Biochemist: The target is an HMA domain-containing protein from Cyanobacteriota.

Its sequence is: MSLQLKVPKLACAACVNTVTKAIRSVDTTAKVEADPKTKIVRIDTQREEAEIKAAIASVGYPAA

The starting minibinder is: SNLSPEEQAELERIKREIREMKGLSEEFKDAMVLQAEHLEDARLRRAFFRRLKEEGARGAVRLLKENRKRLSQPAKDILLSMKKAVARQ

Predicted starting complex, target first:
């Protein structure tokens, strides 16, 4: 399943790393593509969107 | 949010002023606006903006390093990127 989330606080490479790690803590096999310029995070995962959104919110990066 | 109306208005003013600064890339301005949004203490945010105007990136980085314990995770992440950019000069 492919998810697309807007993450307004995503600004830099370190931000991308933090978000990616949070997603993979929920799904270790997730493919994550995050773009700090567009603030768009695309996730290929078997997990539900709500779980993914909760994970990134928990590390300070709530999705819009 | 937990900001008073006065604090919220000041935050919006600071964001506008950063966006209007000359001689800075749009990527840098975006990062600075995000930093301002993540500095929950209004006095720290004001100091950050003053240092950015007066001393540029080096001054802003120094202030944030001095106050690291008061930073949110996004603010710490952005600070890490800023430190790397400054060190490469």
């Amino acid at each position: 399943m492919s998810l697309q989330l807007k993450v307004p606080k995503l600004a830099c490479a370190a931000c991308v790393n933090t978000v990616t790690k949070a997603i993979r803590s929920v799904d270790t096999t997730a493919k994550v593509e995050a773009d700090p310029k567009t603030k768009i995070v695309r996730i290929d995962t078997q997990r539900e969107e709500a779980e993914i959104k909760a994970a990134i919110a928990s590390v300070g990066y709530p999705a819009a | 949010s937990n900001l008073s109306p006065e604090e919220q208005a000041e935050l919006e003013r600071i964001k506008r002023e950063i966006r209007e600064m000359k001689g800075l890339s749009e990527e840098f301005k975006d990062a600075m606006v995000l930093q301002a949004e993540h500095l929950e203490d209004a006095r720290l945010r004001r100091a950050f903006f003053r240092r950015l105007k007066e001393e540029g990136a080096r001054g802003a980085v120094r202030l944030l390093k001095e106050n690291r314990k008061r930073l949110s995770q996004p603010a710490k992440d952005i600070l890490l990127s800023m430190k790397k950019a400054v060190a490469r000069q």

Structural biologist: All the structures and binding effects we discuss are computed predictions, not measurements.

Biochemist: The first round puts p.Glu27Asp into the binder. What happens?

Structural biologist: Predicted binding is essentially unchanged. Position 27 lies in the binder's second helix, where neither glutamate nor aspartate keeps a steady contact with the target. The substitution shortens the side chain and preserves its charge. The starting design remains our baseline, the best design so far, on which each new variant is built.

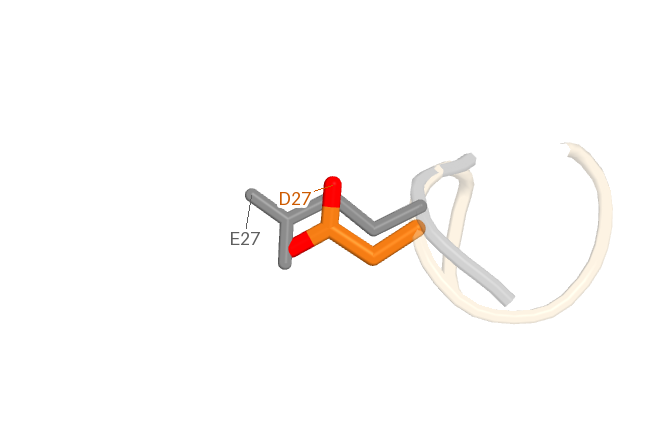
The p.Glu27Asp site, with the old binder laid onto the new pose, the old side chain gray and the new one orange; target residues, blue in close-ups, are too distant to appear. Each close-up shows one of several predicted models, with close polar atoms joined by dashes; the discussion ignores those that don't recur across predictions.

Biochemist: What does p.Pro74Leu do?

Structural biologist: That variant is predicted to bind more weakly. Pro74, in the binder's fifth helix, rests against Gly60 and Tyr61 in a target loop. With leucine, the binder has no reliable placement on the target, so I can't describe new contacts. Proline's compact ring may fit that loop better than a projecting, branched side chain. We keep proline.

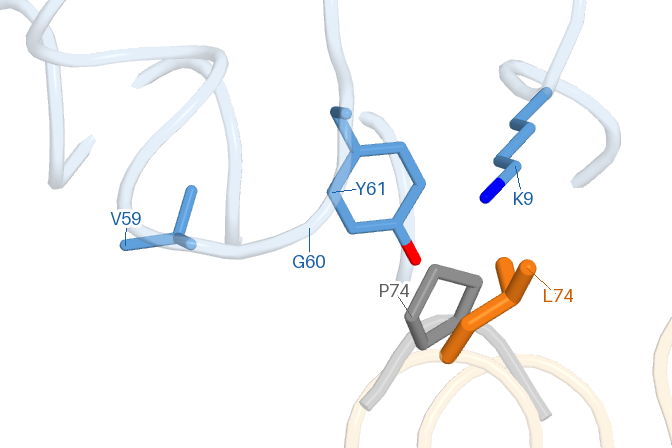
The p.Pro74Leu substitution beside target Lys9, Val59, Gly60 and Tyr61.

Biochemist: How about p.Asp77Leu together with p.Ser81Ile?

Structural biologist: The pair is predicted to bind far more weakly, and both are dropped. In the baseline's fifth helix, Asp77 lies against target Ala14 and Cys15 and hydrogen-bonds to target Thr18 and Tyr61, while binder Ser81 meets target Cys12. The variant's docking is uncertain. Leucine's side chain cannot make those hydrogen bonds, and isoleucine may crowd Cys12, but I can't divide the loss between them.

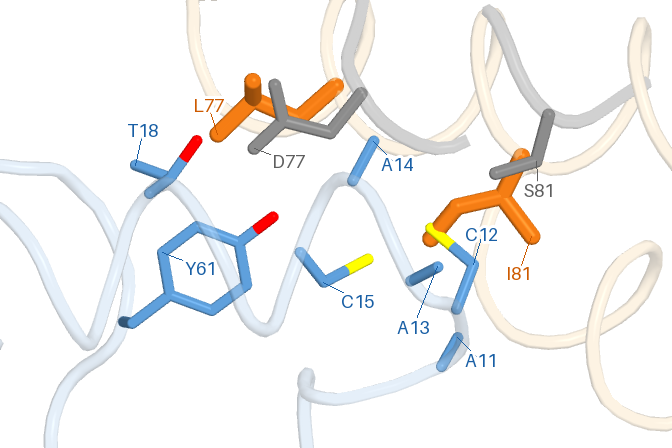
The p.Asp77Leu and p.Ser81Ile variant laid onto the baseline pose, with target residues including Cys12, Ala14, Cys15, Thr18 and Tyr61.

Biochemist: And if the substitution is p.Glu54Gln?

Structural biologist: It is expected to bind about as tightly as the baseline, which stays as it is. The change removes a negative charge from the binder's third helix, but neither side chain consistently reaches the target, so that charge seems to matter little for binding.

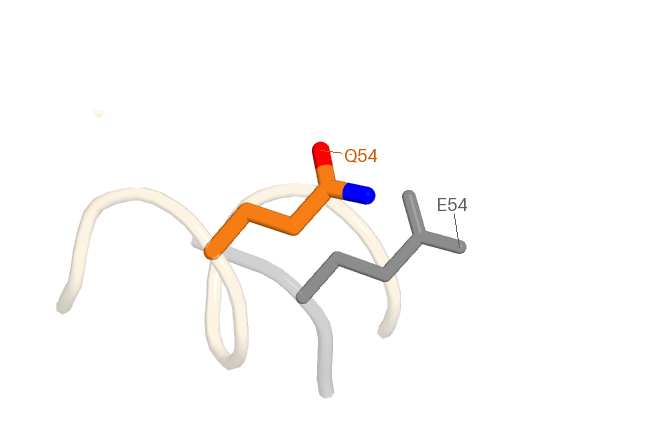
The p.Glu54Gln site, with no target residue near enough to draw.

Biochemist: This round combines p.Glu27Gln and p.Asp77Tyr. How does it fare?

Structural biologist: It is predicted to bind much more weakly, so neither is kept. Binder Glu27 has no lasting target contact to lose, whereas Asp77 hydrogen-bonds to target Thr18 and Tyr61. No dependable arrangement emerges for the variant. I suspect the bulky tyrosine cannot fit where the small carboxylate sits, although this round doesn't isolate it.

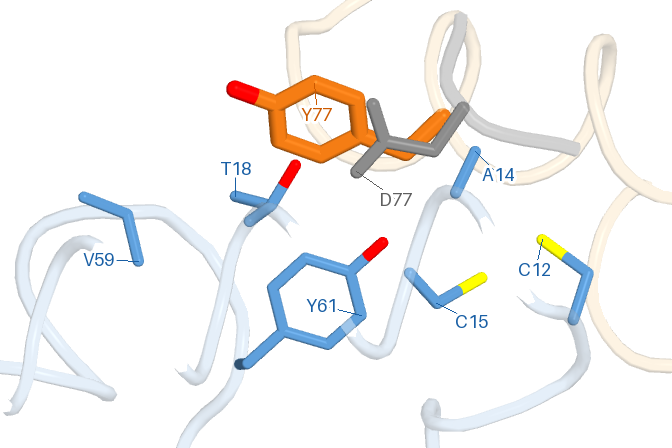
The p.Asp77Tyr site, with the variant superposed on the baseline pose near target Ala14, Cys15, Thr18 and Tyr61.

Biochemist: What about p.Asp77Val with p.Ser81Ile?

Structural biologist: This design, too, is predicted to bind far more weakly, and the baseline stands. Its position on the target is unresolved. Valine offers no polar group to target Thr18 and Tyr61, and isoleucine adds bulk where serine meets target Cys12. Both also branch close to the backbone, which can be awkward in a tightly packed helix. Either substitution could contribute.

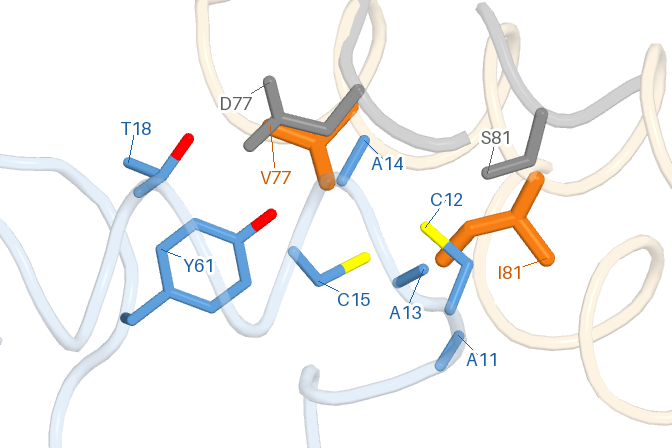
The p.Asp77Val and p.Ser81Ile variant laid onto the baseline pose, near target Cys12, Ala14, Cys15, Thr18 and Tyr61.

Biochemist: Where does p.Pro74Tyr leave the design?

Structural biologist: It is predicted to bind more weakly, so proline stays. An aromatic ring could in principle stack with target Tyr61, but there is no trustworthy model of the complex to support that. As with leucine, the larger side chain may spoil the close approach to target Gly60 and Tyr61.

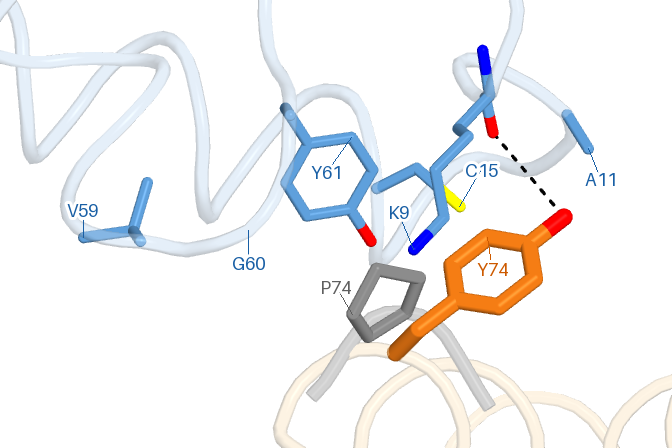
The p.Pro74Tyr substitution with target residues including Lys9, Val59, Gly60 and Tyr61.

Biochemist: What is the effect of p.Leu34Ala?

Structural biologist: The alanine variant is predicted to bind more tightly and becomes the baseline. Leu34, in the binder's second helix, presses against Ala11 in a target loop, whereas Ala34 only grazes it. Reduced contact doesn't by itself explain a gain. Perhaps leucine is too large here, and trimming it lets neighbouring parts of the binder settle against the loop.

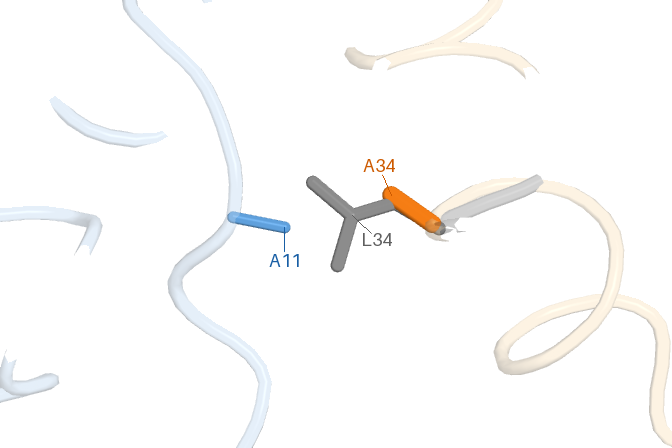
The p.Leu34Ala substitution beside target Ala11, with the old binder laid onto the new pose.

Biochemist: With alanine carried forward, what does p.His38Asp do?

Structural biologist: Predicted binding stays about level, and histidine is retained. In this baseline, His38 on the second helix leans on target Lys9 and hydrogen-bonds to its backbone. Aspartate instead forms a salt bridge with that lysine, while binder Glu40 loses its own salt bridge to it. The variant appears to exchange partners for Lys9 with no net benefit.

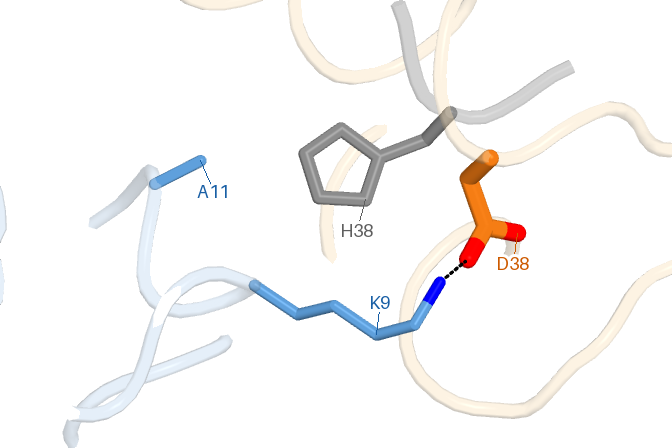
The p.His38Asp substitution beside target Lys9 and Ala11.

Biochemist: How do p.Asp77Ser and p.Leu80Phe behave together?

Structural biologist: With both, the design is predicted to bind far more weakly, and we keep neither. Binder Asp77 and Leu80 sit about a helical turn apart, both against target Ala14. The new contacts can't be assigned with confidence. Serine is polar, but may be too short to bridge target Thr18 and Tyr61, and phenylalanine may be too bulky beside Ala14. Their effects aren't separable here.

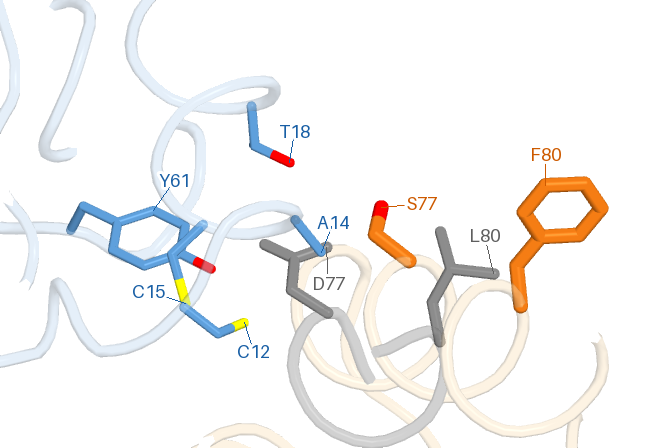
The p.Asp77Ser and p.Leu80Phe substitutions with target Cys12, Ala14, Cys15, Thr18 and Tyr61.

Biochemist: And the round with p.Gln73Tyr and p.Pro74Met?

Structural biologist: That combination is predicted to bind much more weakly, leaving the baseline in place. On the fifth helix, Gln73 only brushes target Thr18, Val59 and Tyr61, while binder Pro74 now rests on target Lys9 and Tyr61. The variant finds no convincing placement. A cost for losing proline would agree with earlier rounds, though the added tyrosine could also interfere.

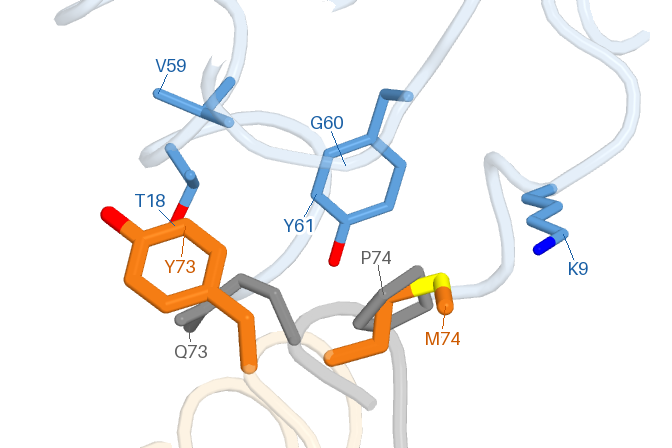
The p.Gln73Tyr and p.Pro74Met substitutions with target Lys9, Thr18, Val59, Gly60 and Tyr61.

Biochemist: What comes of p.Phe28Met plus p.Ile78Val?

Structural biologist: The resulting design is predicted to bind more tightly, so both join the baseline. Position 28, in the second helix, has no persistent target contact before or after. On the fifth helix, Ile78 sits against target Ala11, whereas the smaller valine lightly touches target Cys12 and Cys15. Less bulk may ease the fit, or methionine may alter the binder's internal packing. Neither can take the credit alone.

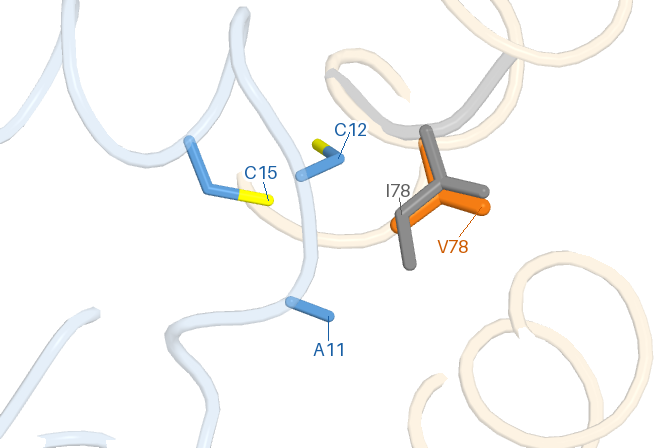
The p.Ile78Val substitution beside target Ala11, Cys12 and Cys15.

Biochemist: What about p.Ile14Met and p.Phe49His in the binder?

Structural biologist: They make no appreciable difference to predicted binding and aren't carried forward. These positions lie in the first and third helices, and neither engages the target steadily with its old or new side chain. That probably explains the tolerance, though it doesn't establish that the binder's own stability is unaffected.

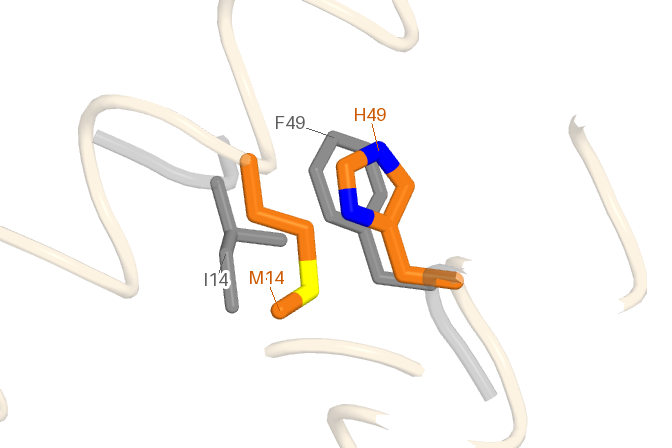
The binder's p.Ile14Met and p.Phe49His substitutions, with no target residue close enough to show.

Biochemist: How does p.Asp77Glu compare with the baseline?

Structural biologist: It is predicted to bind far more weakly, so aspartate stays. Here the loss belongs to position 77 alone. Glutamate keeps the charge and adds just a methylene group, yet the complex is no longer well defined. I infer that reach matters: aspartate can nestle against target Ala14 and Cys15 while presenting its carboxylate to the hydroxyls of target Thr18 and Tyr61.

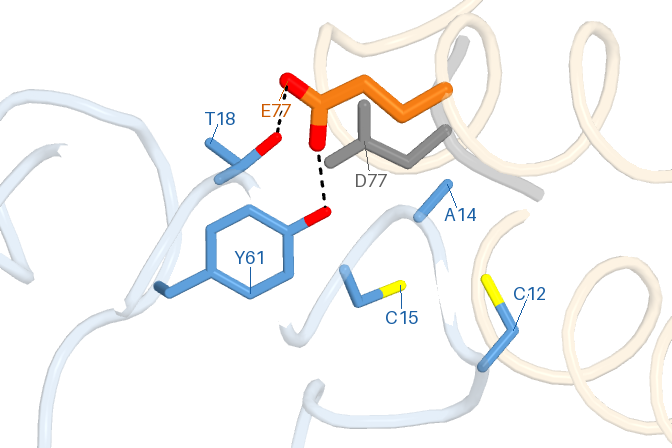
The p.Asp77Glu substitution among target Cys12, Ala14, Cys15, Thr18 and Tyr61.

Biochemist: What happens with p.Pro74Asn?

Structural biologist: The variant is predicted to bind much more weakly and is set aside. In the current baseline, Pro74 fits against target Lys9, Gly60 and Tyr61; with asparagine, the docking becomes unreliable. Asparagine is fairly small, so bulk is unlikely to be the whole story. Proline's nonpolar ring, its restraint on the backbone, or both may be what the replacements lack.

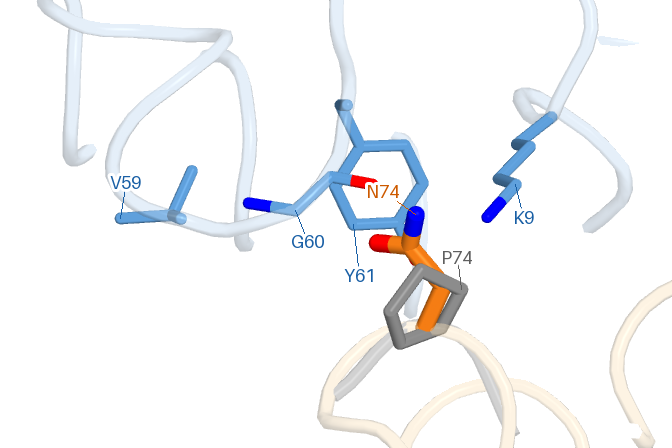
The p.Pro74Asn variant laid onto the baseline pose, beside target Lys9, Val59, Gly60 and Tyr61.

Biochemist: And what does p.Ala31Leu give?

Structural biologist: A design that is predicted to bind more tightly, and a new baseline. Ala31, in the binder's second helix, has no regular contact with the target, while leucine just reaches target Ala11 and Cys12. It may fill a little space beside that loop with nonpolar surface, although such light contact may not explain the whole gain.

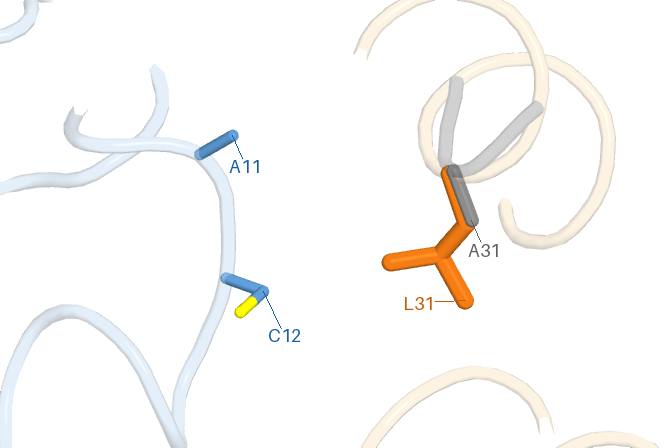
The p.Ala31Leu substitution beside target Ala11 and Cys12.

Biochemist: How does p.Asp77Thr turn out?

Structural biologist: With threonine, the binder is predicted to bind far more weakly, so the baseline holds. Aspartate's contacts with target Ala14, Cys15, Thr18 and Tyr61 give way to an uncertain arrangement. Threonine can form hydrogen bonds, but its neutral hydroxyl on a branched side chain probably cannot reproduce the carboxylate's geometry.

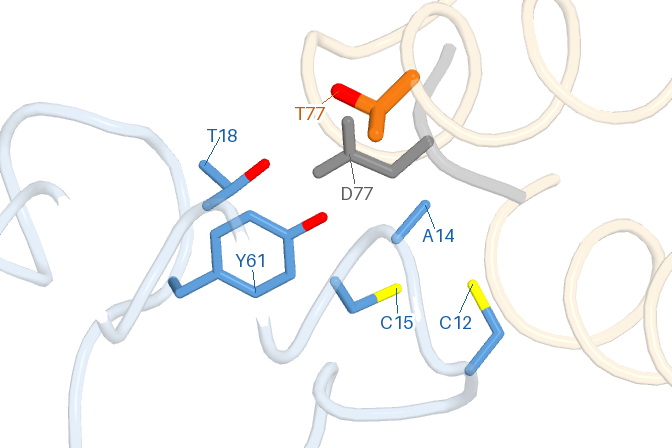
The p.Asp77Thr substitution among target Cys12, Ala14, Cys15, Thr18 and Tyr61.

Biochemist: What is the result of p.His38Trp?

Structural biologist: It is predicted to bind more weakly, and histidine stays. Tryptophan lies against target Pro8 and Lys9 but lacks histidine's hydrogen bond to the Lys9 backbone. The broader ring apparently doesn't repay that loss. Since aspartate is tolerated here with a salt bridge, some polar interaction with Lys9 seems useful.

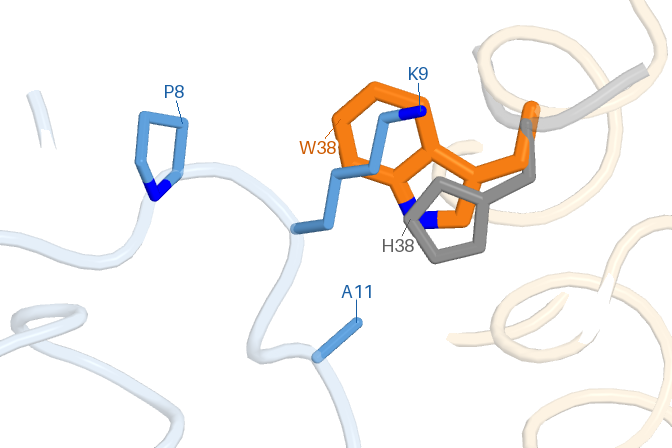
The p.His38Trp substitution beside target Pro8, Lys9 and Ala11.

Biochemist: Which design comes out best overall?

Structural biologist: The one carrying p.Phe28Met, p.Ala31Leu, p.Leu34Ala and p.Ile78Val. It is predicted to bind far more tightly than the starting design, with a confidently modelled interface.

Its sequence is: SNLSPEEQAELERIKREIREMKGLSEEMKDLMVAQAEHLEDARLRRAFFRRLKEEGARGAVRLLKENRKRLSQPAKDVLLSMKKAVARQ

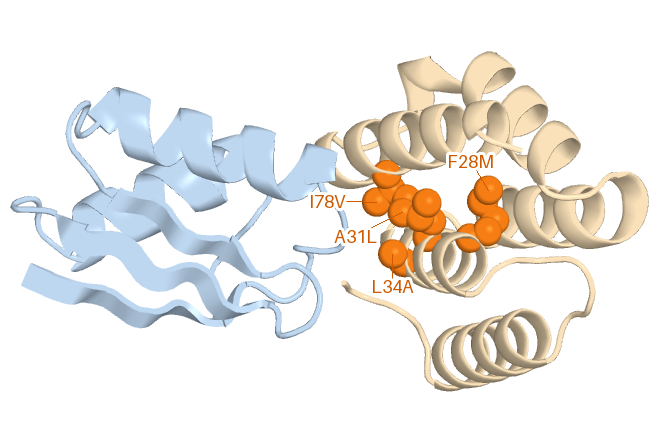
The whole final complex, with the target pale blue, the binder pale orange and the side chains that differ from the start as orange spheres.

Biochemist: So what does this target want from a binder?

Structural biologist: The predictions favor aspartate at binder position 77, hydrogen-bonded to target Thr18 and Tyr61, and proline at 74, against target Lys9, Gly60 and Tyr61. Binder Leu80 and Ser81 cover target Ala14 and Cys12 respectively, though neither is varied alone. Target Lys9 takes polar partners from the binder: His38 for its backbone and Glu40, in a loop, for its charge.

Around target Ala11 and Cys12, the placement of bulk seems to matter. The favored binder has leucine at 31 and a small alanine at 34, with valine at 78 supported only alongside methionine at 28. The predictions argue against tryptophan at 38, against giving up Pro74, and especially against replacing Asp77, even with a side chain as similar as glutamate.